# Minibinder design review: glycine cleavage system H protein

The target is the glycine cleavage system H protein from Vagococcus.

Target sequence: MTFPKELTYTADHEWIKFSDEGKTALIGITEFAQSQLGDIVYIGLPEVDETVSAEDSIADIESVKSVSDIFTPVSGTVSKINEELEESPELVNSDPYGAWLFEISDITEVQAETLSAAEYEKLVAEEE

Starting binder: SEEEIRRLVEFKKAELRPLLRLTAAARRAGDRERAAFYKAEIKRVLREWRPIHARLEAEVARQR

The predicted pose of the binder on its target:
């Protein structure tokens, strides 16, 4: 199981890839999260131009086994959604770190609790 | 068997794919009402299927 070092993580198993000196971020779910969900068959993405606040539930993932809410770890504006996931949600299973869900720009806040790759790996090890 | 459950999962995924396509097309066309309709249909299908899938998984586990 991989934990890319360049990413920031949350305890809710989201990963964050910051850009533009922290003003823009891509958000996805980790290899661990997709393994726990099983076969993903639907992803509900947010609306482009929607204003969101850190820790809001703004997307959802449905698998053959369960439903999971996806929270944004940052406050800002939804600037992009990964439209490929609308028809090919299984990409999250096969390439979780390439299959970003949405992009937030004009970031004004990052949630207080974030994890480095090393800290997230320790969290996952304790949950297994 | 595990293989039989896998085949049923693949059949369900193939059944849902047209609805995923229709939802995306409606969104791109700006047809929010139609997109919402197809999205609700996808969620209904999954909500009904999930307990069936769980029951089948439990049955296979008991037979091992």
């Amino acid at each position: 199981m991989t934990f890319p070092k360049e990413l920031t993580y949350t305890a809710d198993h989201e990963w964050i890839k910051f850009s533009d000196e922290g003003k823009t971020a891509l958000i996805g779910i980790t290899e661990f999260a997709q393994s726990q969900l099983g076969d993903i068959v639907y992803i509900g993405l947010p609306e482009v131009d929607e204003t969101v606040s850190a820790e809001d539930s703004i997307a959802d993932i449905e698998s053959v086994k369960s439903v999971s809410d996806i929270f944004t770890p940052v406050s800002g504006t939804v600037s992009k959604i990964n439209e490929e996931l609308e028809e090919s949600p299984e990409l999250v299973n096969s390439d979780p770190y390439g299959a970003w869900l949405f992009e937030i720009s004009d970031i004004t806040e990052v949630q207080a609790e974030t994890l480095s790759a090393a800290e997230y790996e320790k969290l996952v090890a304790e949950e297994e | 068997s595990e293989e039989e459950i896998r085949r049923l999962v693949e059949f369900k995924k193939a059944e849902l794919r047209p609805l995923l396509r229709l939802t995306a097309a409606a969104r791109r066309a700006g047809d929010r009402e139609r997109a919402a309709f197809y999205k609700a249909e996808i969620k209904r299908v999954l909500r009904e299927w999930r307990p069936i899938h769980a029951r089948l998984e439990a049955e296979v586990a008991r037979q091992r």

All structures and binding outcomes here are computed predictions, and none has been measured.

## The edge of helix 1 and the helix 2 face

Round 1 makes the replacement T23H in binder helix 1, where Thr23 has no steady contact with the target. The variant shows a large loss of predicted affinity. The binder can no longer be placed reliably on the target, so contacts offer no explanation, though the bulkier ring may lack room.

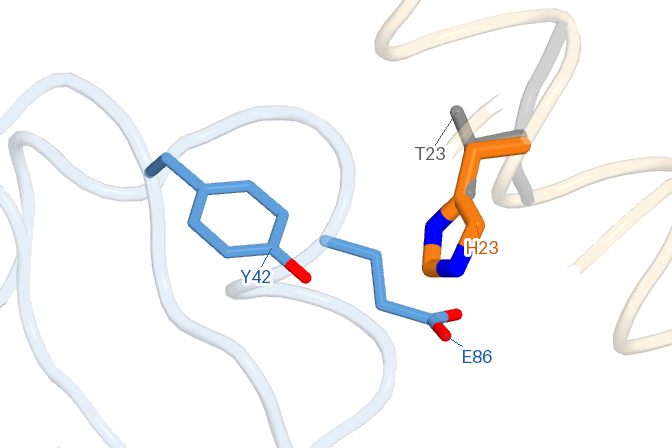
T23H near target Tyr42 and Glu86, with the old side chain in gray, the new one in orange and target residues in blue. These views use one predicted model apiece and draw its polar contacts as dashes; only those that persist from model to model count as bonds in the text.

Round 2 tries R50I in helix 2. Arg50 forms a salt bridge with target Glu62, hydrogen-bonds to the backbone of Ser63 and lies along loop residues Val64, Lys65 and Ser66. The replacement greatly weakens predicted affinity. No dependable bound arrangement emerges, which suggests that this version of the binder relies on the arginine's contacts.

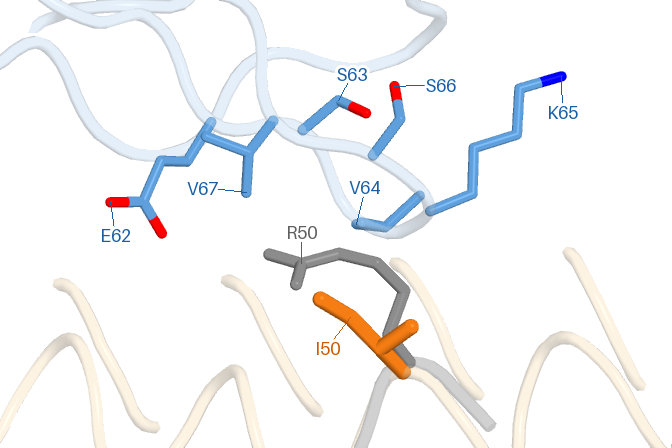
R50I beside the target stretch from Glu62 to Val67.

Round 3 makes W49L in helix 2, where Trp49 rests against target Val64. With W49L, the modelled complex seems more tightly bound, and this becomes the baseline. Leu49 only grazes Val64, but binder Lys43 gains contact with target Glu62, and binder Leu46 with target Tyr42. Binder Glu10 no longer sits near the like charge of target Asp39, while binder Val9 and Lys13 lose contacts. The smaller side chain may let the helices settle more favorably.

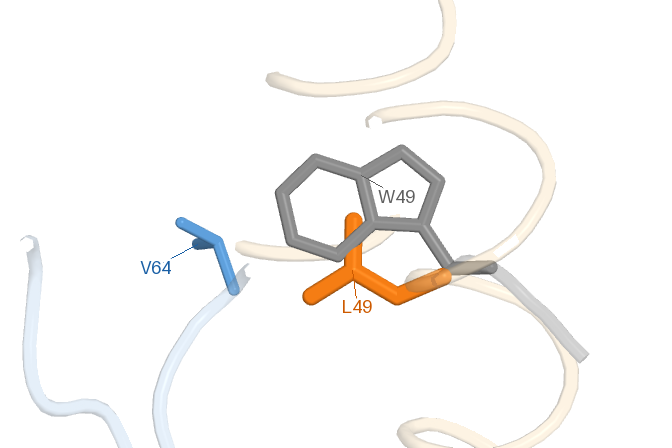
W49L next to target Val64.

Round 4 tries L46V in helix 2, where Leu46 touches target Tyr42 and Glu62. The computed strength of binding grows, and L46V joins the baseline. Val46 meets target Val41 instead, and binder Arg50 gains contact with target Val64 and a hydrogen bond to the Ser66 backbone. A shorter side chain plausibly lets the helix approach the loop.

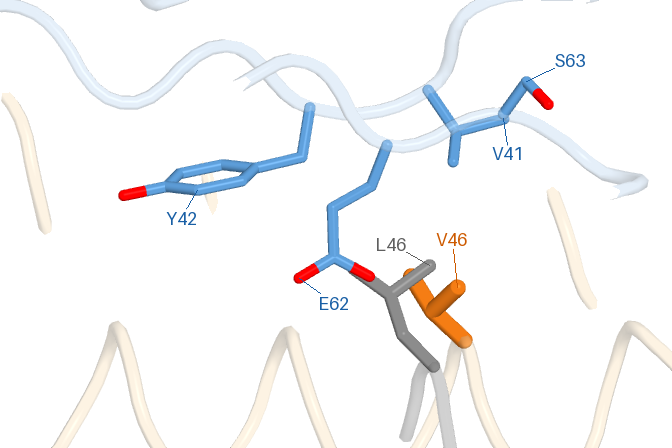
L46V among target Val41, Tyr42, Glu62 and Ser63.

## Helix 1 against target Val41 and the Glu87 loop

Round 5 makes L16Y, where binder Leu16 lies against target Val41. The result is a large loss of predicted affinity. Tyr16 still reaches Val41, but binder Lys43 loses its packing against target Tyr42 and Glu62. The larger ring may push the binder off these strands.

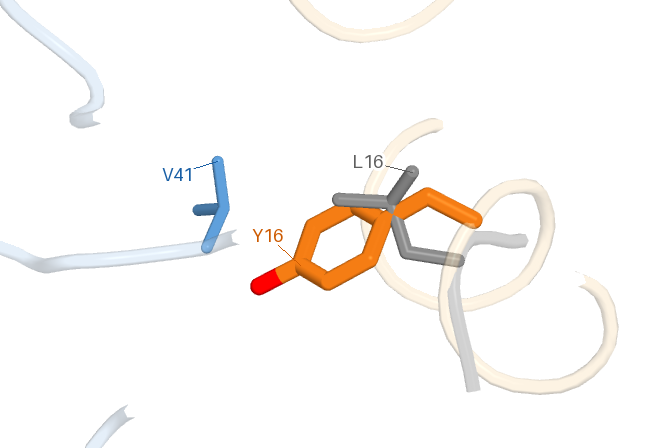
L16Y next to target Val41.

Round 6 tries R21I, where binder Arg21 leans on target Glu87. The replacement leaves predicted affinity about as it is, and the baseline keeps Arg21. Ile21 also touches Glu87, as binder Ala24 now does, while binder Arg17 loses its salt bridge to target Glu90. A positive charge at position 21 appears dispensable.

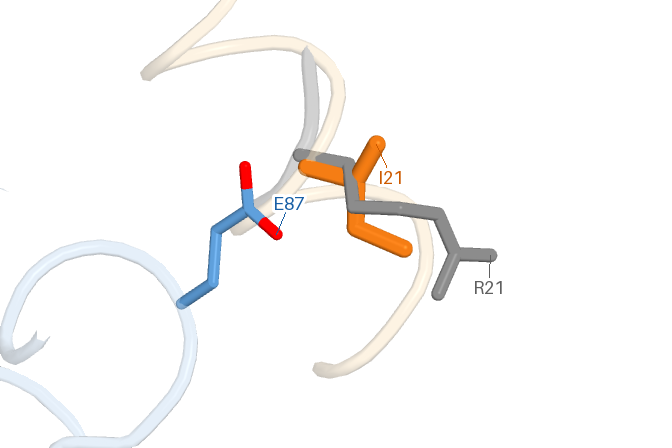
R21I next to target Glu87.

Round 7 makes L20Y, where binder Leu20 sits against target Glu87 and Pro89. With L20Y, the modelled complex seems more loosely bound. Tyr20 keeps those contacts, touches target Val41 and hydrogen-bonds to its backbone, but binder Arg21 loses Glu87. The added bond probably does not repay the cost of fitting the ring.

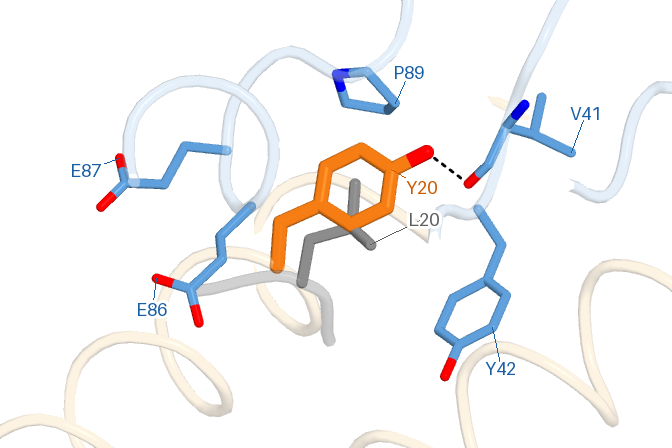
L20Y among target Val41, Tyr42, Glu87 and Pro89.

## The target's Val64 and Glu87 loops

Round 8 tries H53L in helix 2, where His53 contacts target Val64 and Lys65. The expected strength of binding shrinks sharply. The variant's position on the target is uncertain; possibly leucine cannot stand in for a flat ring against this loop.

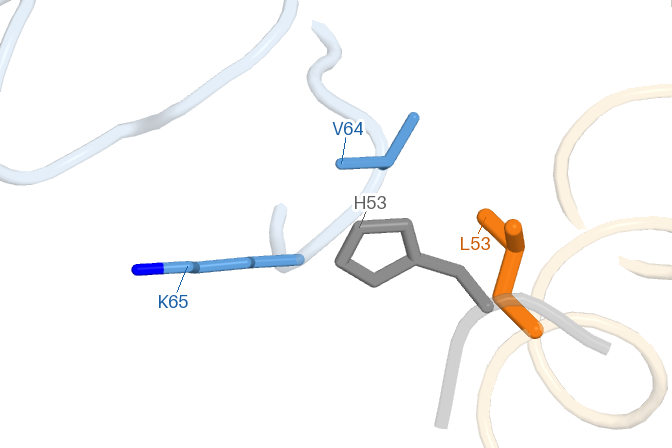
H53L beside target Val64 and Lys65.

Round 9 makes L49F, where the baseline's Leu49 rests on target Val64. The variant shows a large loss of predicted affinity. Phe49 still touches Val64, so the contacts do not explain the drop. Since leucine also outranks tryptophan, the position seems to disfavor aromatic bulk.

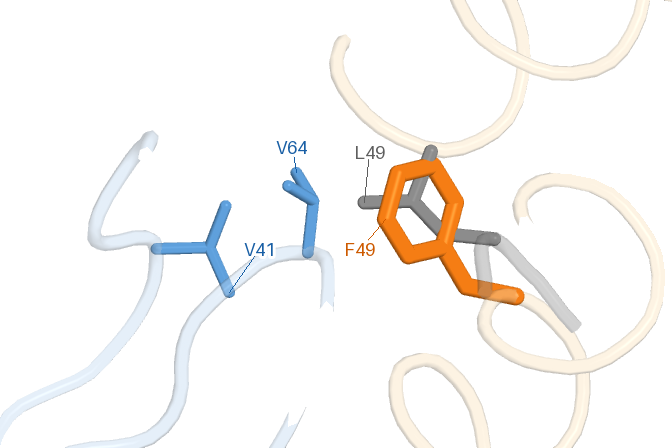
L49F near target Val41 and Val64.

Round 10 tries R50N. Binder Arg50 now pairs with target Glu62, hydrogen-bonds to the Ser63 and Ser66 backbones and touches Val64 and Ser66. The replacement greatly weakens predicted affinity, leaving no trustworthy placement. Short, polar asparagine probably supplies neither arginine's reach and charge nor much nonpolar surface for the loop.

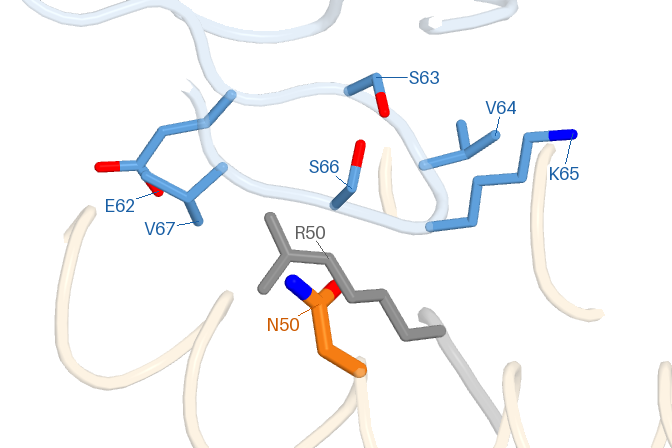
R50N beside the target stretch from Glu62 to Val67.

Round 11 makes L20M in helix 1, replacing the leucine that meets target Glu87 and Pro89. With L20M, the modelled complex seems more loosely bound. Met20 has the same partners, so the contacts leave the cause open. Its flexible, unbranched chain may fit less snugly.

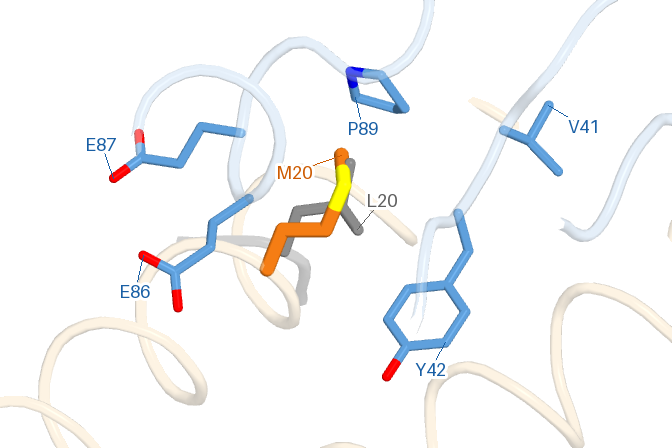
L20M among target Val41, Tyr42, Glu87 and Pro89.

Round 12 tries H53W, replacing the helix 2 histidine that lies against target Val64 and Lys65. The computed strength of binding persists at about the same level, and the baseline keeps His53. Trp53 retains Val64 but not Lys65, and binder Arg28 gains a salt bridge to target Glu83. Set beside H53L, this suggests that an aromatic ring matters here.

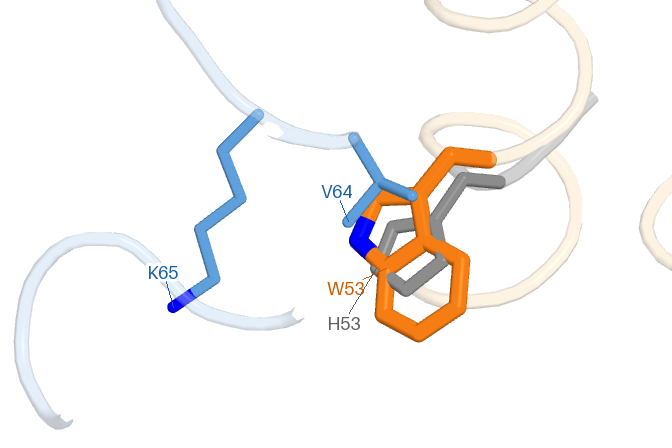
H53W beside target Val64 and Lys65.

Round 13 makes L20K, putting a positive charge where binder Leu20 touches target Glu87 and Pro89. The result is a loss of predicted affinity. Lys20 keeps those partners and hydrogen-bonds to the target's Val41 backbone. However, binder Arg17 loses its bonds to the target's Glu87 backbone and Glu90, and binder Lys43 loses target Tyr42. Despite the nearby acids, leucine's compact, nonpolar shape seems to suit this spot better than tyrosine, methionine or lysine.

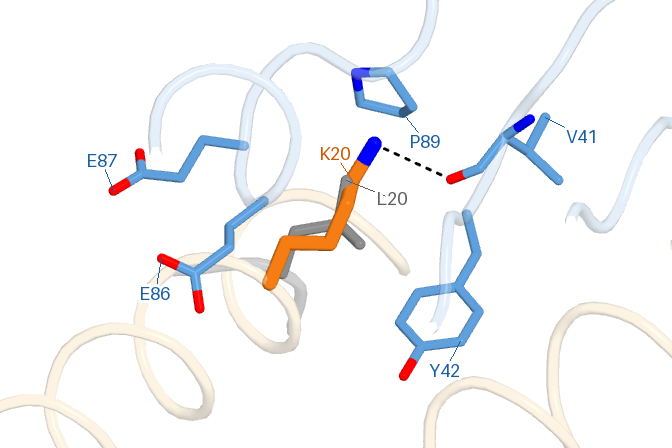
L20K among target Val41, Tyr42, Glu87 and Pro89.

Round 14 tries A24N in helix 1, where Ala24 sits against target Glu86. The replacement weakens predicted affinity by a wide margin. Asn24 leaves Glu86 to touch and hydrogen-bond with target Glu87, and binder Arg28 gains a salt bridge to target Glu83. The close approach that alanine allows is probably worth more than these polar bonds.

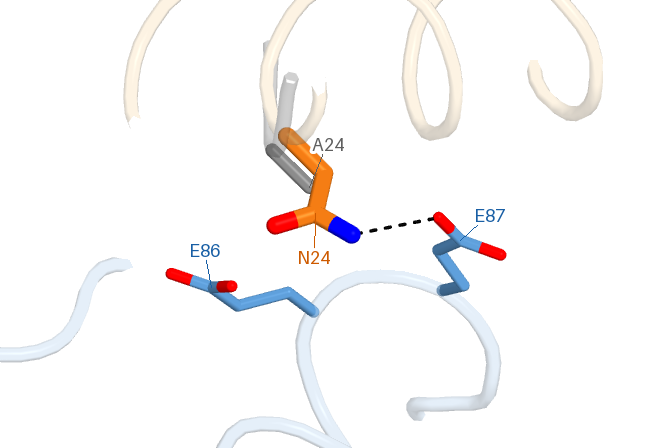
A24N beside target Glu86 and Glu87.

## The target's Lys65 and Ser66 patch and Val41 strand

Round 15 makes R50I on the current baseline, where Arg50 bridges to target Glu62, bonds to the Ser63 and Ser66 backbones and touches Val64 and Ser66. With R50I, the modelled complex seems more tightly bound, and this becomes the baseline. Ile50 lies against target Lys65 and Ser66. Binder Leu20, Ala24 and Leu49 gain contact with target Tyr42, Glu87 and Val41, respectively. Binder Lys43 gives up its packing against Tyr42 and Glu62, and binder Val46 leaves Val41.

The same replacement fares far worse in round 2, and the two backgrounds differ only by W49L and L46V. These smaller neighbors may let helix 2 seat so that nonpolar packing replaces the arginine's bonds, although no variant shows whether one or both are needed.

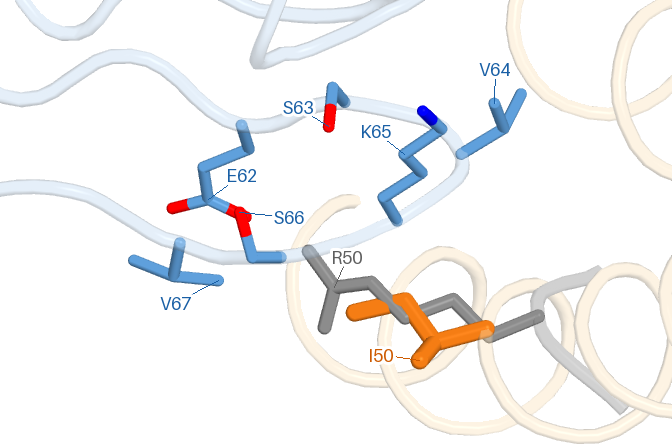
R50I beside target Glu62 to Val67, including Lys65 and Ser66.

Round 16 tries L16I in helix 1, where Leu16 contacts target Val41. The expected strength of binding holds roughly steady, and the baseline keeps Leu16. Ile16 also meets Val41. Given the tyrosine result, modest size and aliphatic character seem to matter more than the branching pattern.

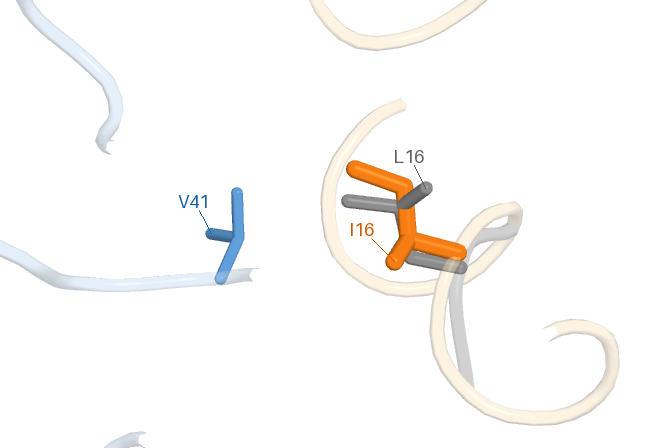
L16I next to target Val41.

Round 17 makes I50V, where binder Ile50 touches target Lys65 and Ser66. The variant shows a loss of predicted affinity. Val50 reaches only Lys65, binder Arg17 loses its salt bridge to target Glu90, and binder Ala24 loses target Glu87. Valine is probably too short to cover the patch.

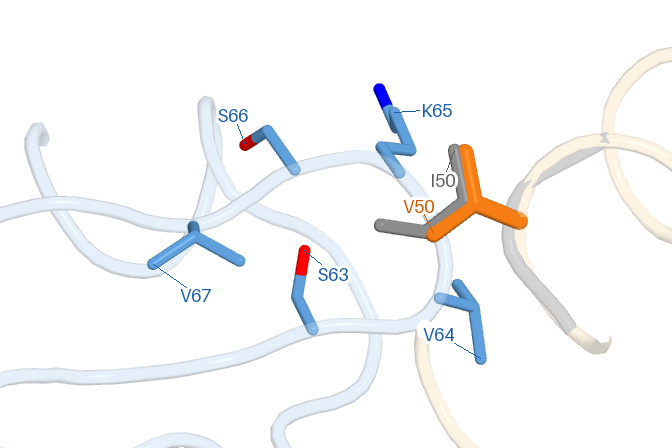
I50V beside target Val64, Lys65 and Ser66.

Round 18 tries I42A in helix 2, where Ile42 rests against target Tyr42. The replacement weakens predicted affinity. Ala42 still touches the tyrosine, and binder Lys43 and Val46 regain their earlier packing, but binder Leu20 loses target Glu87 and binder His53 loses target Lys65. A methyl group likely covers too little of the ring, letting the binder shift.

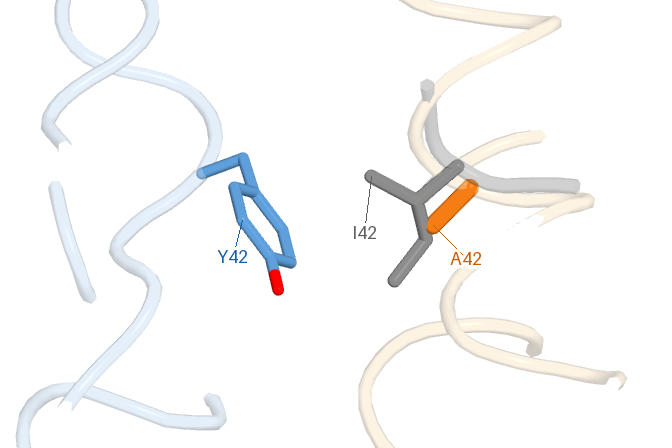
I42A next to target Tyr42.

## The whole interface

The best design carries L46V, W49L and R50I, and its predicted binding is far better than that of the starting binder.

Final binder: SEEEIRRLVEFKKAELRPLLRLTAAARRAGDRERAAFYKAEIKRVVRELIPIHARLEAEVARQR

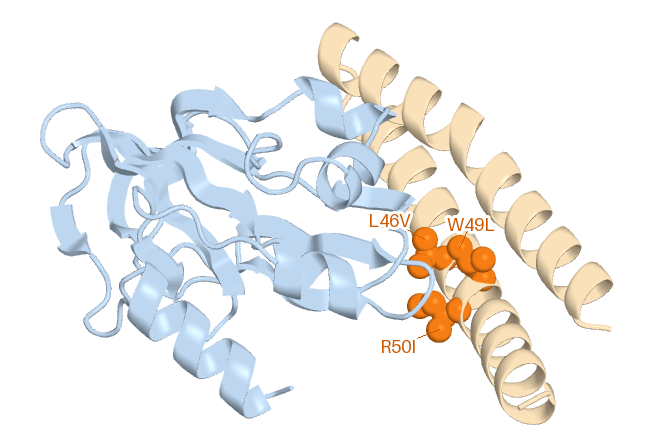
The whole final complex, with the target in pale blue, the binder in pale orange and the side chains that differ from the start as orange spheres.

The predictions favor a center of medium-sized aliphatic side chains bordered by positive charges. On binder helix 1, that means leucine or isoleucine at 16 against target Val41, leucine at 20 against Tyr42, Glu87 and Pro89, and alanine at 24 beside Glu86 and Glu87. On helix 2, they favor isoleucine at 42 on target Tyr42, valine at 46 by Glu62, leucine at 49 against Val41 and Val64, and histidine or tryptophan at 53 by Val64. Isoleucine at 50 suits target Lys65 and Ser66 with binder Val46 and Leu49 in place, whereas arginine is preferred with the bulkier starting neighbors.

Around this center, binder Lys13 pairs with target Asp39. In the same binder-to-target order, Arg17 pairs with Glu90, Arg27 with Glu83 and Glu86, Arg28 with Glu87, Arg32 with Glu47, and Lys43 with Asp60 and Glu62. These charges complement the acidic surface, though no round tests them individually.

In the binder, the predictions disfavor the aromatic residues tried at 16, 20 and 49, histidine at 23, methionine or lysine at 20, asparagine at 24 or 50, alanine at 42, valine at 50 and leucine at 53. At positions 20 and 24, they favor keeping the close nonpolar fit over adding a hydrogen bond.